The surface this binder covers is a patchwork: one face of a helix, the edges of neighboring strands, and an exposed loop that carries acidic residues. It belongs to a bacterial IS110 family transposase, one of the enzymes that move a class of mobile DNA elements. The binder is a nanobody. Its structures and the effects of its mutations were all computed with a model, not measured in the laboratory, so whether any design really binds is unknown.

The target sequence, possibly one domain of the protein: MIYVEIDIAKDKHDCYIVTSDGVFISDNLRITNTLEGFNTLHSIISSNCQVASDVRIGLEATGHYGINLENFLRTKGYQLTIFNPLAVASFRKS

The starting nanobody, and the first parent: QVQLVESGGGLVQAGGSLRLSCAASGFTQTIKIMAWYRQAPGKEREWVAAIFVKSGATRYADSVKGRFTISRDNAKNTVYLQMNSLKPEDTAVYYCNVIATDSDGIASPYWGQGTQVTVSA

Computed backbone of the complex, before any changes:
């Protein structure tokens, strides 16, 4: 089980990845809001967990800037949760 | 200027071993993940193993677990793949991959040119 939190922005998305054994990719990890950036994120996630159903991805609900990333991630079979910013801390604690 | 140079490939009999190396040079970015991929003729490139630079954590594809070991030289930006108990289905071009972040934190992938591994029955 790995947890991915994504802070959605217009041109870039900030990503936090926590593996089930407590490993952070803890330095600045940011992807562009492009197919190239989405593929980079996918490669990082799949290097940690090859079973998409074992990945939990949280995206904040911020208008339409995240729609392309959301669609991309769904085509890869990841489980997505759309949340507001106030729920971010409780998502990280699980 | 950024270069990833793989070495250590070759022809080996089934059950044998090889050690691949990938030397990373010219990076001004911060290397976050070093990994190996492979591509057999007529197949898509597939992930093999990764090492997370900061934590040292390692991950492996199920097809190579227990046979392959990824490691990194702490003094160099060099990653290794020790391949033991090789099988004919391990025959492929092996590619080094690096995920590195620039000063803004933007992650980008970088690829080597590949090294051929051929495992004969």
């Amino acid at each position: 089980m790995i947890y991915v939190e994504i802070d959605i922005a217009k041109d870039k998305h900030d990503c936090y990845i926590v593996t089930s054994d407590g490993v952070f990719i803890s330095d600045n990890l940011r992807i562009t809001n492009t197919l190239e950036g989405f593929n980079t994120l996918h490669s990082i996630i799949s290097s940690n967990c090859q079973v998409a159903s074992d990945v939990r991805i949280g995206l904040e609900a911020t208008g339409h800037y995240g729609i392309n990333l959301e669609n991309f991630l769904r085509t890869k079979g990841y489980q997505l949760t759309i949340f507001n910013p106030l729920a971010v801390a409780s998502f990280r604690k699980s | 200027q950024v270069q990833l140079v793989e070495s250590g490939g070759g022809l080996v009999q089934a059950g044998g071993s090889l050690r691949l190396s990938c030397a990373a040079s010219g990076f001004t970015q911060t290397i976050k993940i070093m990994a190996w991929y492979r591509q057999a003729p007529g197949k898509e490139r597939e992930w093999v193993a990764a090492i997370f630079v900061k934590s040292g954590a390692t991950r492996y594809a199920d097809s190579v677990k227990g046979r392959f070991t990824i490691s990194r030289d702490n003094a160099k930006n060099t990653v290794y793949l020790q391949m033991n108990s090789l099988k004919p289905e391990d025959t492929a071009v092996y590619y080094c991959n690096v995920i590195a972040t620039d000063s803004d934190g933007i992650a980008s992938p970088y690829w080597g040119q590949g090294t051929q591994v051929t495992v004969s029955a």

Numbering runs sequentially along each chain. In the starting model, the binder's Lys32 and Lys54 form salt bridges with the target's Asp27, and Arg59 does the same with Asp21. Ile33 and Ile99 pack against the helix at Ile44, while Trp47 and Arg59 reach its end around Ser47. In CDR3, the backbones of Asp104, Gly105 and Ala107 hydrogen-bond to Arg30 on a target strand, and Ile106 packs on Lys12 and Thr32.

What happens when an aromatic side chain in CDR2 becomes a smaller aliphatic one, p.Phe52Ile? Predicted binding is essentially unchanged, and the parent stays. Phe52 packs on the target's Ile25 and Asn48; Ile52 keeps only Ile25. Both side chains are hydrophobic, which may be why the lost contact costs so little.

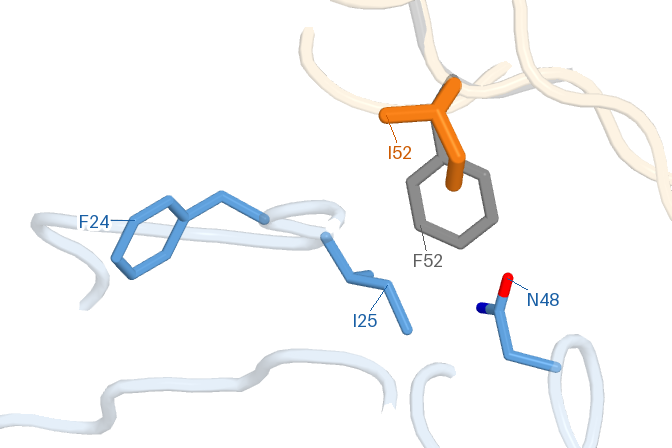
p.Phe52Ile near the target's Phe24, Ile25 and Asn48, with the old side chain in gray, the new one in orange and the target's residues in blue. Dashes in these pictures mark polar contacts in a single prediction; the description keeps to bonds found in a majority of the models.

Can CDR2 give up a positive charge while the end of CDR3 gains one, as in p.Arg59Thr/p.Pro109Lys? This design is predicted to weaken binding, so the parent is kept. Arg59 holds a salt bridge with Asp21 and packs on Ser47 and Asn48, whereas Pro109 only grazes Thr40. The model places neither new side chain with confidence. Uncharged threonine cannot replace the salt bridge, a likely part of the loss, but the two mutations are not separated here.

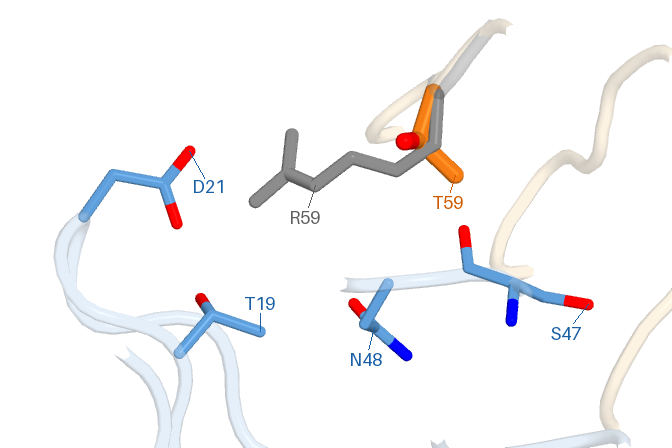
p.Arg59Thr, laid onto the earlier design's pose, near the target's Thr19, Asp21, Ser47 and Asn48.

What if CDR1 loses a positive charge and CDR3 swaps a negative one for a positive, with p.Lys32Asn/p.Asp104Lys? Predicted binding is greatly reduced, and the parent remains. Lys32 had its salt bridge with Asp27, and the backbone of Asp104 a hydrogen bond to Arg30. Neither replacement has a reliable position in the model. Placing a lysine near the target's positively charged Arg30 may be unfavorable, though the pair leaves the blame unassigned.

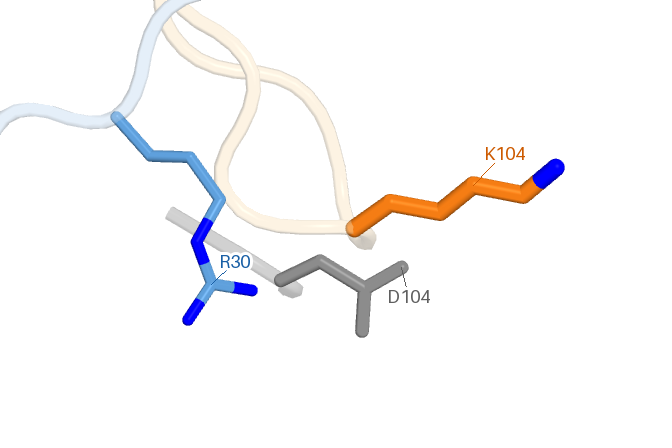
p.Asp104Lys near the target's Arg30.

How does position 32 fare with a greasy side chain instead of a charged one, p.Lys32Leu? This mutation is predicted to strengthen binding, and the design becomes the new parent. The salt bridge to Asp27 disappears, as does the one from Lys54. In exchange, Leu32 packs on Ser26, Phe52 gains Ser47 and Ile99 gains Ser43. Hydrophobic contact may be worth more here than the charge pairs it replaces.

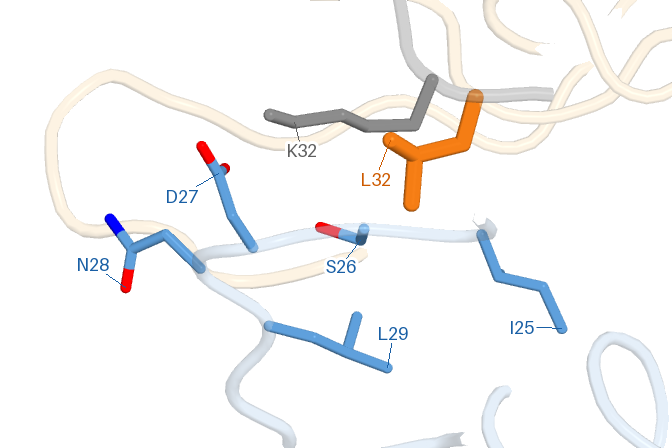
p.Lys32Leu near the target's Ile25, Ser26, Asp27, Asn28 and Leu29.

Would an acidic side chain at the end of CDR3, p.Pro109Glu, change how the nanobody meets the helix? Predicted binding is improved, and this design takes over as the parent. Pro109 made only marginal contact with Glu36 and Thr40. Glu109 packs on Thr40 and hydrogen-bonds to Ser43. Around it, Ile33 and Ala50 gain contact with Ser47 and Arg59 with Val23, while Ile99 lets go of Ser43. The likely benefit is a polar side chain that can pair with the helix's hydroxyl groups, which proline's cannot.

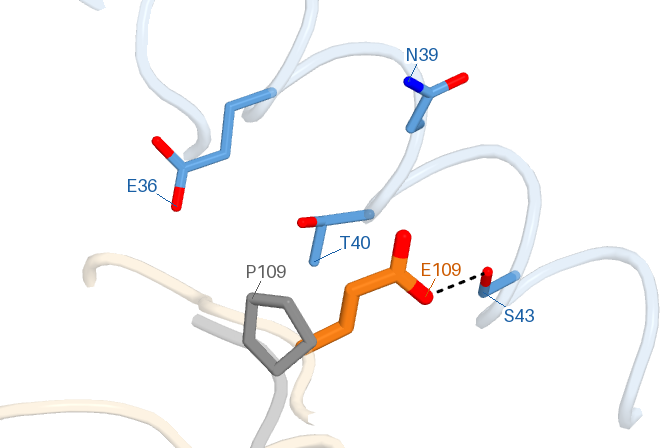
p.Pro109Glu near the target's Glu36, Asn39, Thr40 and Ser43.

What if two hydrophobic residues are reshaped together, p.Phe52Ile in CDR2 and p.Ile106Leu in CDR3? The pair is predicted to strengthen binding, and it is carried forward as the parent. Phe52 touches Val23, Ile25, Ser47 and Asn48, and Ile52 keeps only Val23. Leu106, however, packs on Lys12, Arg30, Ile31 and Thr32, where Ile106 had Lys12 alone. Arg59 also gains a hydrogen bond to Asn48. The wider contact at 106 is a plausible source of the gain, but p.Ile106Leu is not tested by itself.

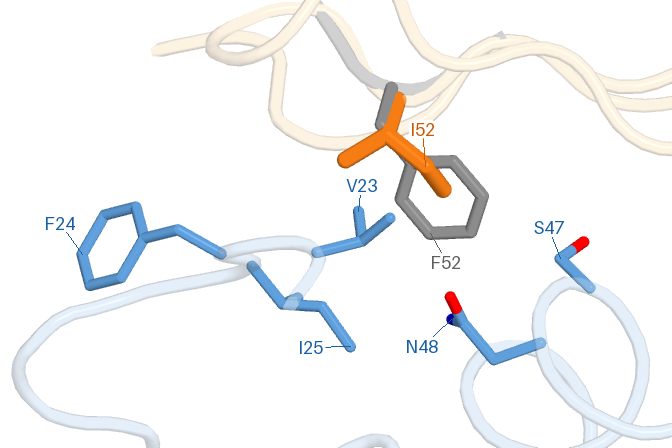
p.Phe52Ile near the target's Val23, Phe24, Ile25, Ser47 and Asn48.

Can two small serines be traded for larger hydrophobic residues, p.Ser55Trp/p.Ser108Leu? Predicted binding is reduced, and the parent holds. Trp55 looks productive: it packs on Val23 and Phe24 and hydrogen-bonds to the backbone of Phe24. Leu108 merely brushes Thr40, as Ser108 did. Meanwhile Leu32, Lys54 and Ala57 lose their contacts with Ser26, Phe24 and Val23. The bulk of tryptophan may disturb its neighbors, although either mutation could contribute.

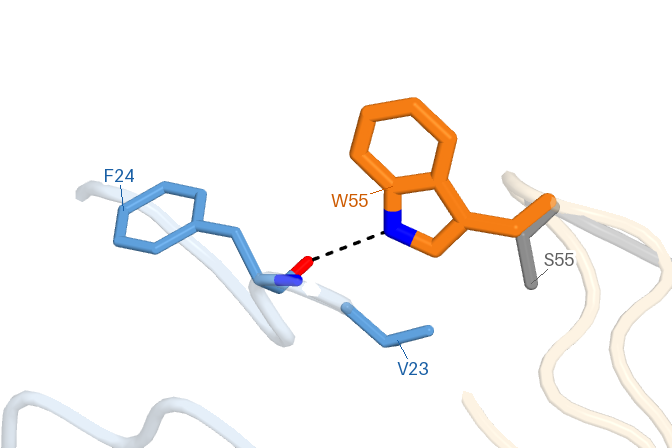
p.Ser55Trp near the target's Val23 and Phe24.

Does Gly105, whose backbone pairs with Arg30, accept a large side chain, p.Gly105Tyr? Predicted binding is about the same, so the parent does not change. Tyr105 keeps the backbone-to-backbone hydrogen bond and adds packing on Asn28. That added contact brings no predicted benefit, and the contacts do not show why.

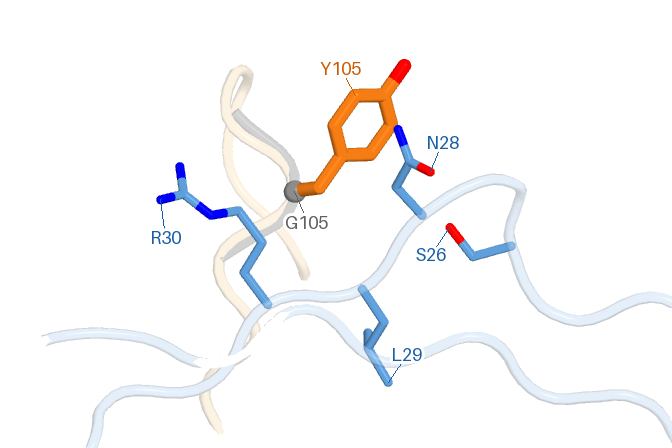
p.Gly105Tyr near the target's Ser26, Asn28, Leu29 and Arg30.

Could a hydroxyl group in CDR1, from p.Ala35Thr, make use of the nearby Ser47? The mutation is predicted to weaken binding, and the parent is retained. Thr35 does form a hydrogen bond with Ser47, which Ala35 only skimmed, and Ile99 regains Ser43. But Arg59 loses both its hydrogen bond to Asn48 and its packing there. The new polar contact perhaps does not repay that loss.

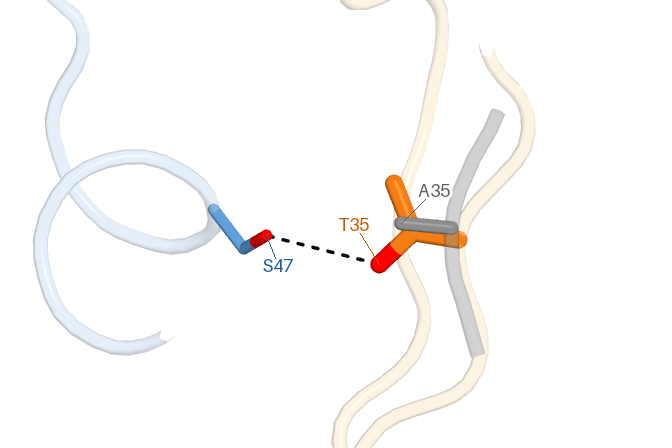
p.Ala35Thr near the target's Ser47.

What does reversing the charge at position 109, p.Glu109Lys, do? Predicted binding is reduced, and the parent stays in place. Lys109 keeps the hydrogen bond to Ser43 but not the packing on Thr40. Arg59 gains packing on Ser47 and gives up its hydrogen bond to Asn48. Charge alone is a poor explanation, since the acidic Glu36 lies nearby; the lost contacts may matter more.

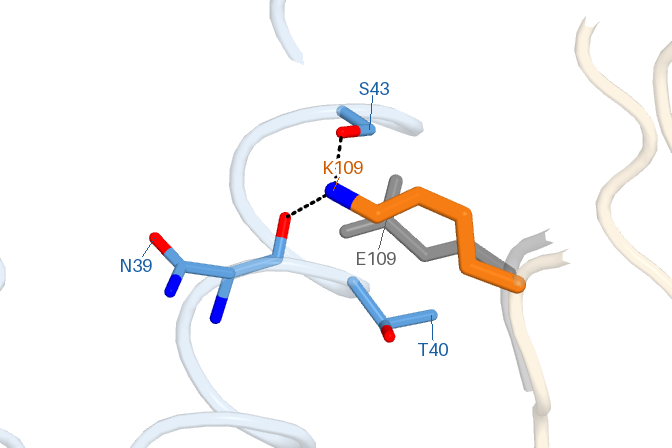
p.Glu109Lys near the target's Asn39, Thr40 and Ser43.

How do shorter, uncharged side chains perform at both ends of the site, p.Arg59Thr/p.Glu109Asn? This design is predicted to weaken binding by a large margin, and the parent is unchanged. In the parent, Arg59 bridges to Asp21, packs on Val23 and Asn48, and hydrogen-bonds to Asn48 and the backbone of Ser47. Thr59 keeps the Ser47 bond and the Asn48 packing only. Asn109 retains Thr40 but loses Ser43. The missing salt bridge is a probable factor, not an isolated one.

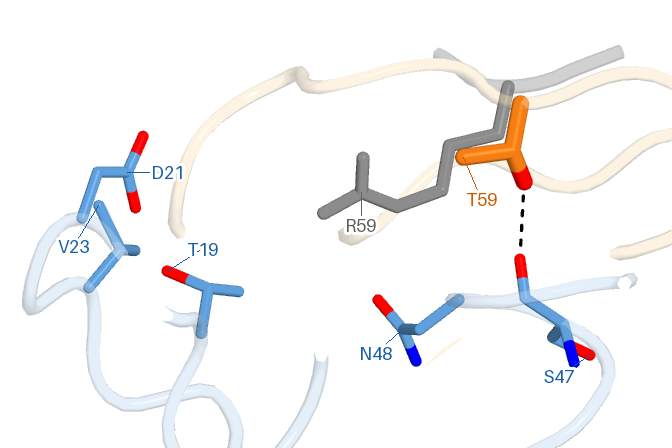
p.Arg59Thr near the target's Thr19, Asp21, Val23, Ser47 and Asn48.

Can aromatic rings serve at positions 32 and 59, p.Leu32Phe/p.Arg59Tyr? Predicted binding is reduced, and the parent carries on. Phe32 keeps Ile25 and exchanges Ser26 for Ile44. Tyr59 has only faint contact with Ser47 and Asn48, and contacts from Ile52, Lys54 and Ala57 to the target's loop vanish too. Tyrosine lacks the positive charge that pairs with Asp21, which may account for part of the drop.

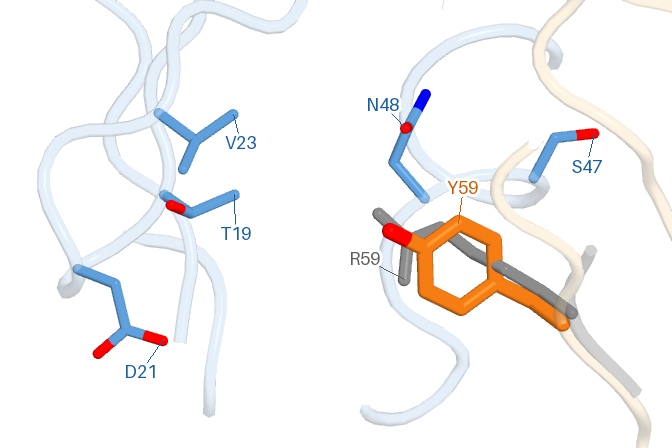
p.Arg59Tyr near the target's Thr19, Asp21, Val23, Ser47 and Asn48.

What if CDR2 loses two positive charges, p.Lys54Tyr/p.Arg59Ser? Predicted binding falls sharply, and the parent remains. Tyr54 does well on paper, packing on Ile25 and hydrogen-bonding to the backbones of Phe24 and Ile25. Ser59 keeps only its hydrogen bond to the backbone of Ser47. Losing the charge partner for Asp21 may outweigh what Tyr54 adds, though the two effects are merged.

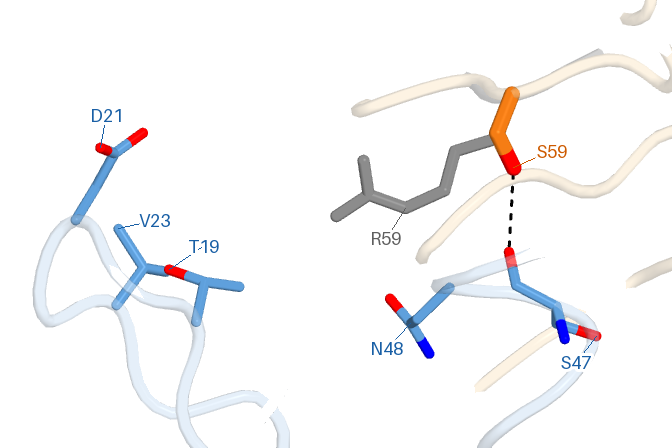
p.Arg59Ser near the target's Thr19, Asp21, Val23, Ser47 and Asn48.

Does CDR3 tolerate more hydrophobic character, p.Asp104Leu/p.Leu106Phe? Predicted binding is practically unchanged, and the parent is not replaced. Phe106 packs on the same four residues as Leu106: Lys12, Arg30, Ile31 and Thr32. Leu104 makes a backbone hydrogen bond to Arg30, where Asp104 had only loose contact. Similar hydrophobic coverage at 106 could explain the even result, unless two opposing effects cancel.

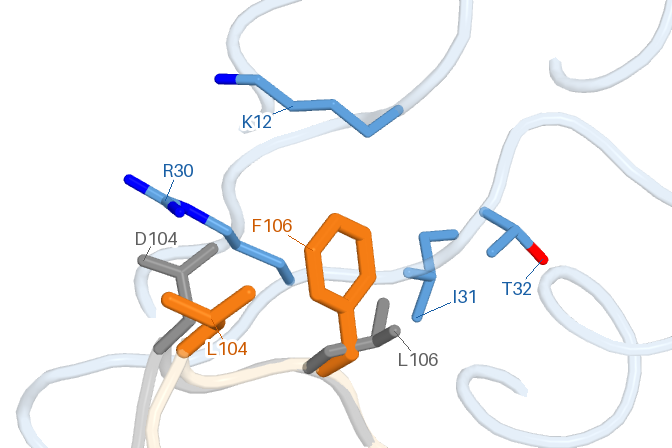
p.Asp104Leu/p.Leu106Phe near the target's Lys12, Arg30, Ile31 and Thr32.

Is there room for larger side chains just after Leu106, p.Ala107Leu/p.Ser108Arg? Predicted binding is strongly reduced, and the parent stands. Leu107 preserves the backbone pairing with Arg30 and even packs on Leu29, Ile31 and Thr40, while Arg108 hardly meets Thr40. The listed contacts do not explain so large a loss.

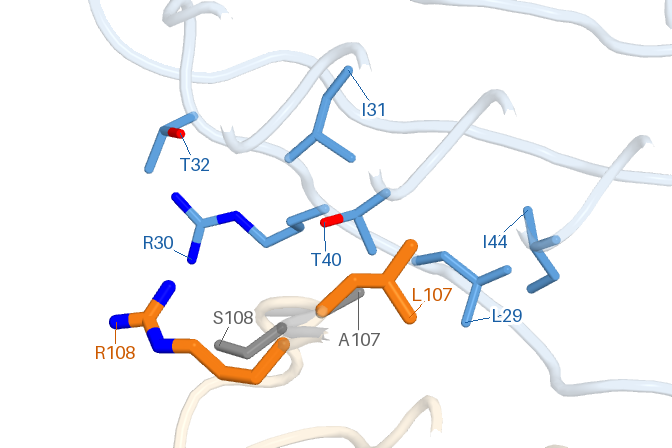
p.Ala107Leu/p.Ser108Arg near the target's Leu29, Arg30, Ile31, Thr32, Thr40 and Ile44.

What does p.Arg59Tyr do by itself? It is predicted to weaken binding greatly, and the parent is kept. Tyr59 loses the salt bridge to Asp21 and both hydrogen bonds, leaving weak contact with Ser47 and Asn48. Leu32, Ile52 and Lys54 also lose contacts. This isolates position 59: an aromatic ring does not stand in for arginine's charge. The drop is larger than when p.Leu32Phe came along, so Phe32 may partly compensate.

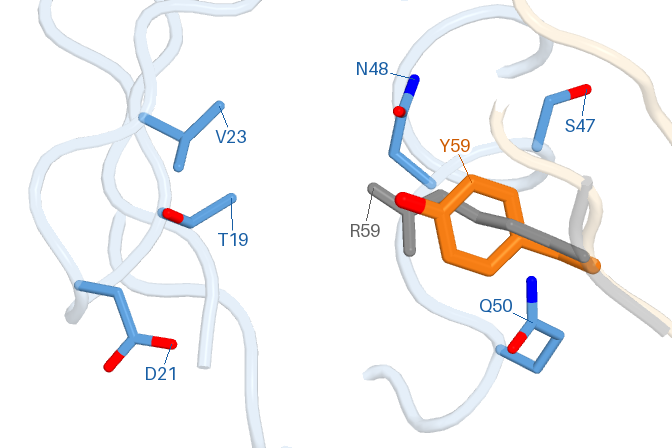
p.Arg59Tyr near the target's Thr19, Asp21, Val23, Ser47, Asn48 and Gln50.

And a ring at position 107, p.Ala107Phe? Predicted binding is far weaker, and the parent persists. Ala107 pairs through its backbone with Arg30; Phe107 has no dependable placement in the model. With a single mutation, the effect belongs to this position, and the side chain's size is the likeliest problem.

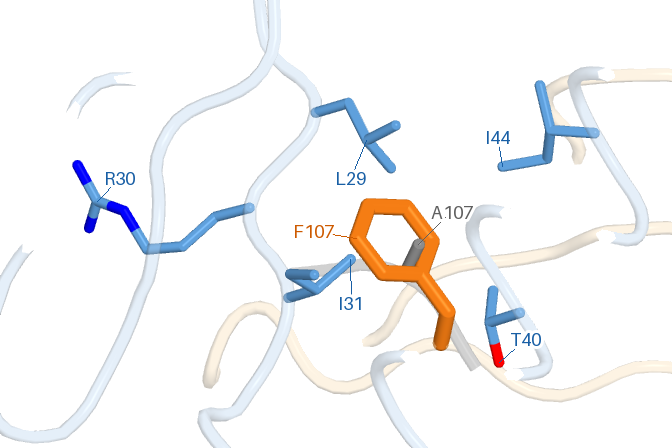
p.Ala107Phe near the target's Leu29, Arg30, Ile31, Thr40 and Ile44.

Can a longer, less polar side chain at the start of CDR3, p.Asn97Met, find more of the helix? Predicted binding is reduced, and the parent goes on. Met97 adds only a light touch on Ser47 to the one Asn97 had on Ser43. Arg59 gains packing on Ser47 but loses its hydrogen bond to Asn48, which may contribute to the decline.

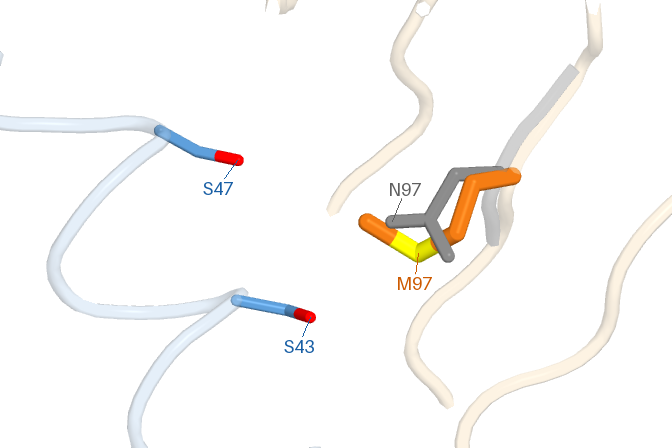
p.Asn97Met near the target's Ser43 and Ser47.

Does position 52 need a hydrophobic side chain at all, or will p.Ile52Ser do? The mutation is predicted to weaken binding, and the parent is not displaced. Ile52 packs on Val23, while Ser52 has no lasting contact with the target. Leu32, Lys54 and Ala57 lose theirs as well. A small polar side chain is probably a poor match for hydrophobic Val23.

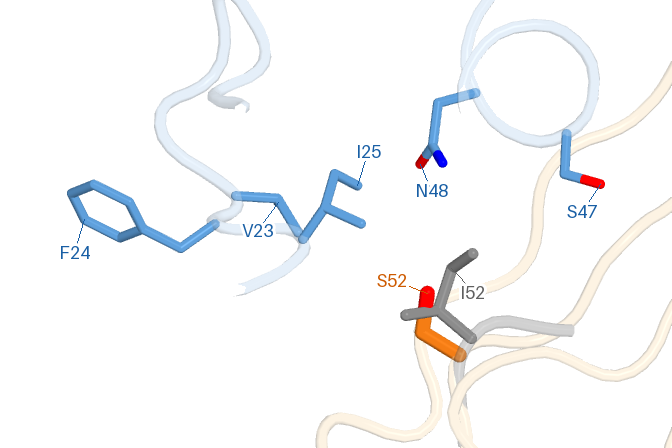
p.Ile52Ser near the target's Val23, Phe24, Ile25, Ser47 and Asn48.

The best design overall is therefore the parent that carries p.Lys32Leu/p.Phe52Ile/p.Ile106Leu/p.Pro109Glu, and its predicted binding is far stronger than that of the starting nanobody.

The final sequence: QVQLVESGGGLVQAGGSLRLSCAASGFTQTILIMAWYRQAPGKEREWVAAIIVKSGATRYADSVKGRFTISRDNAKNTVYLQMNSLKPEDTAVYYCNVIATDSDGLASEYWGQGTQVTVSA

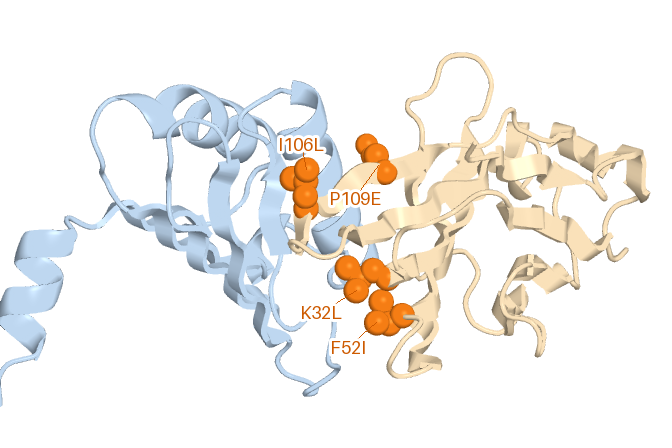
The whole complex, with the target in pale blue, the binder in pale orange and the side chains that differ from the start as orange spheres.

What does this target want from a binder? The predictions favor keeping arginine at position 59, where it pairs with Asp21 and reaches Ser47 and Asn48. Every design that replaces it scores worse, and tyrosine does so without any other mutation. At position 32 they favor leucine over lysine; phenylalanine was tried only alongside a change at 59. Position 52 calls for a hydrophobic side chain facing Val23, and serine is best avoided. Position 106 appears to suit a broad hydrophobic residue against Lys12, Arg30, Ile31 and Thr32, though leucine and phenylalanine were tested only in pairs. At position 109, glutamate is preferred over proline and lysine, and it meets Thr40 and Ser43 on the helix.

Position 107 is best left small: phenylalanine alone is costly, and leucine fares badly in company with Arg108. Its backbone, like that of Gly105, pairs with Arg30, yet position 105 accepts a tyrosine. A lysine at 104 looks risky, with the caveat that it was paired with another change. A final caution comes from Thr35 and Trp55: a new contact is no guarantee of stronger predicted binding when neighboring contacts are lost.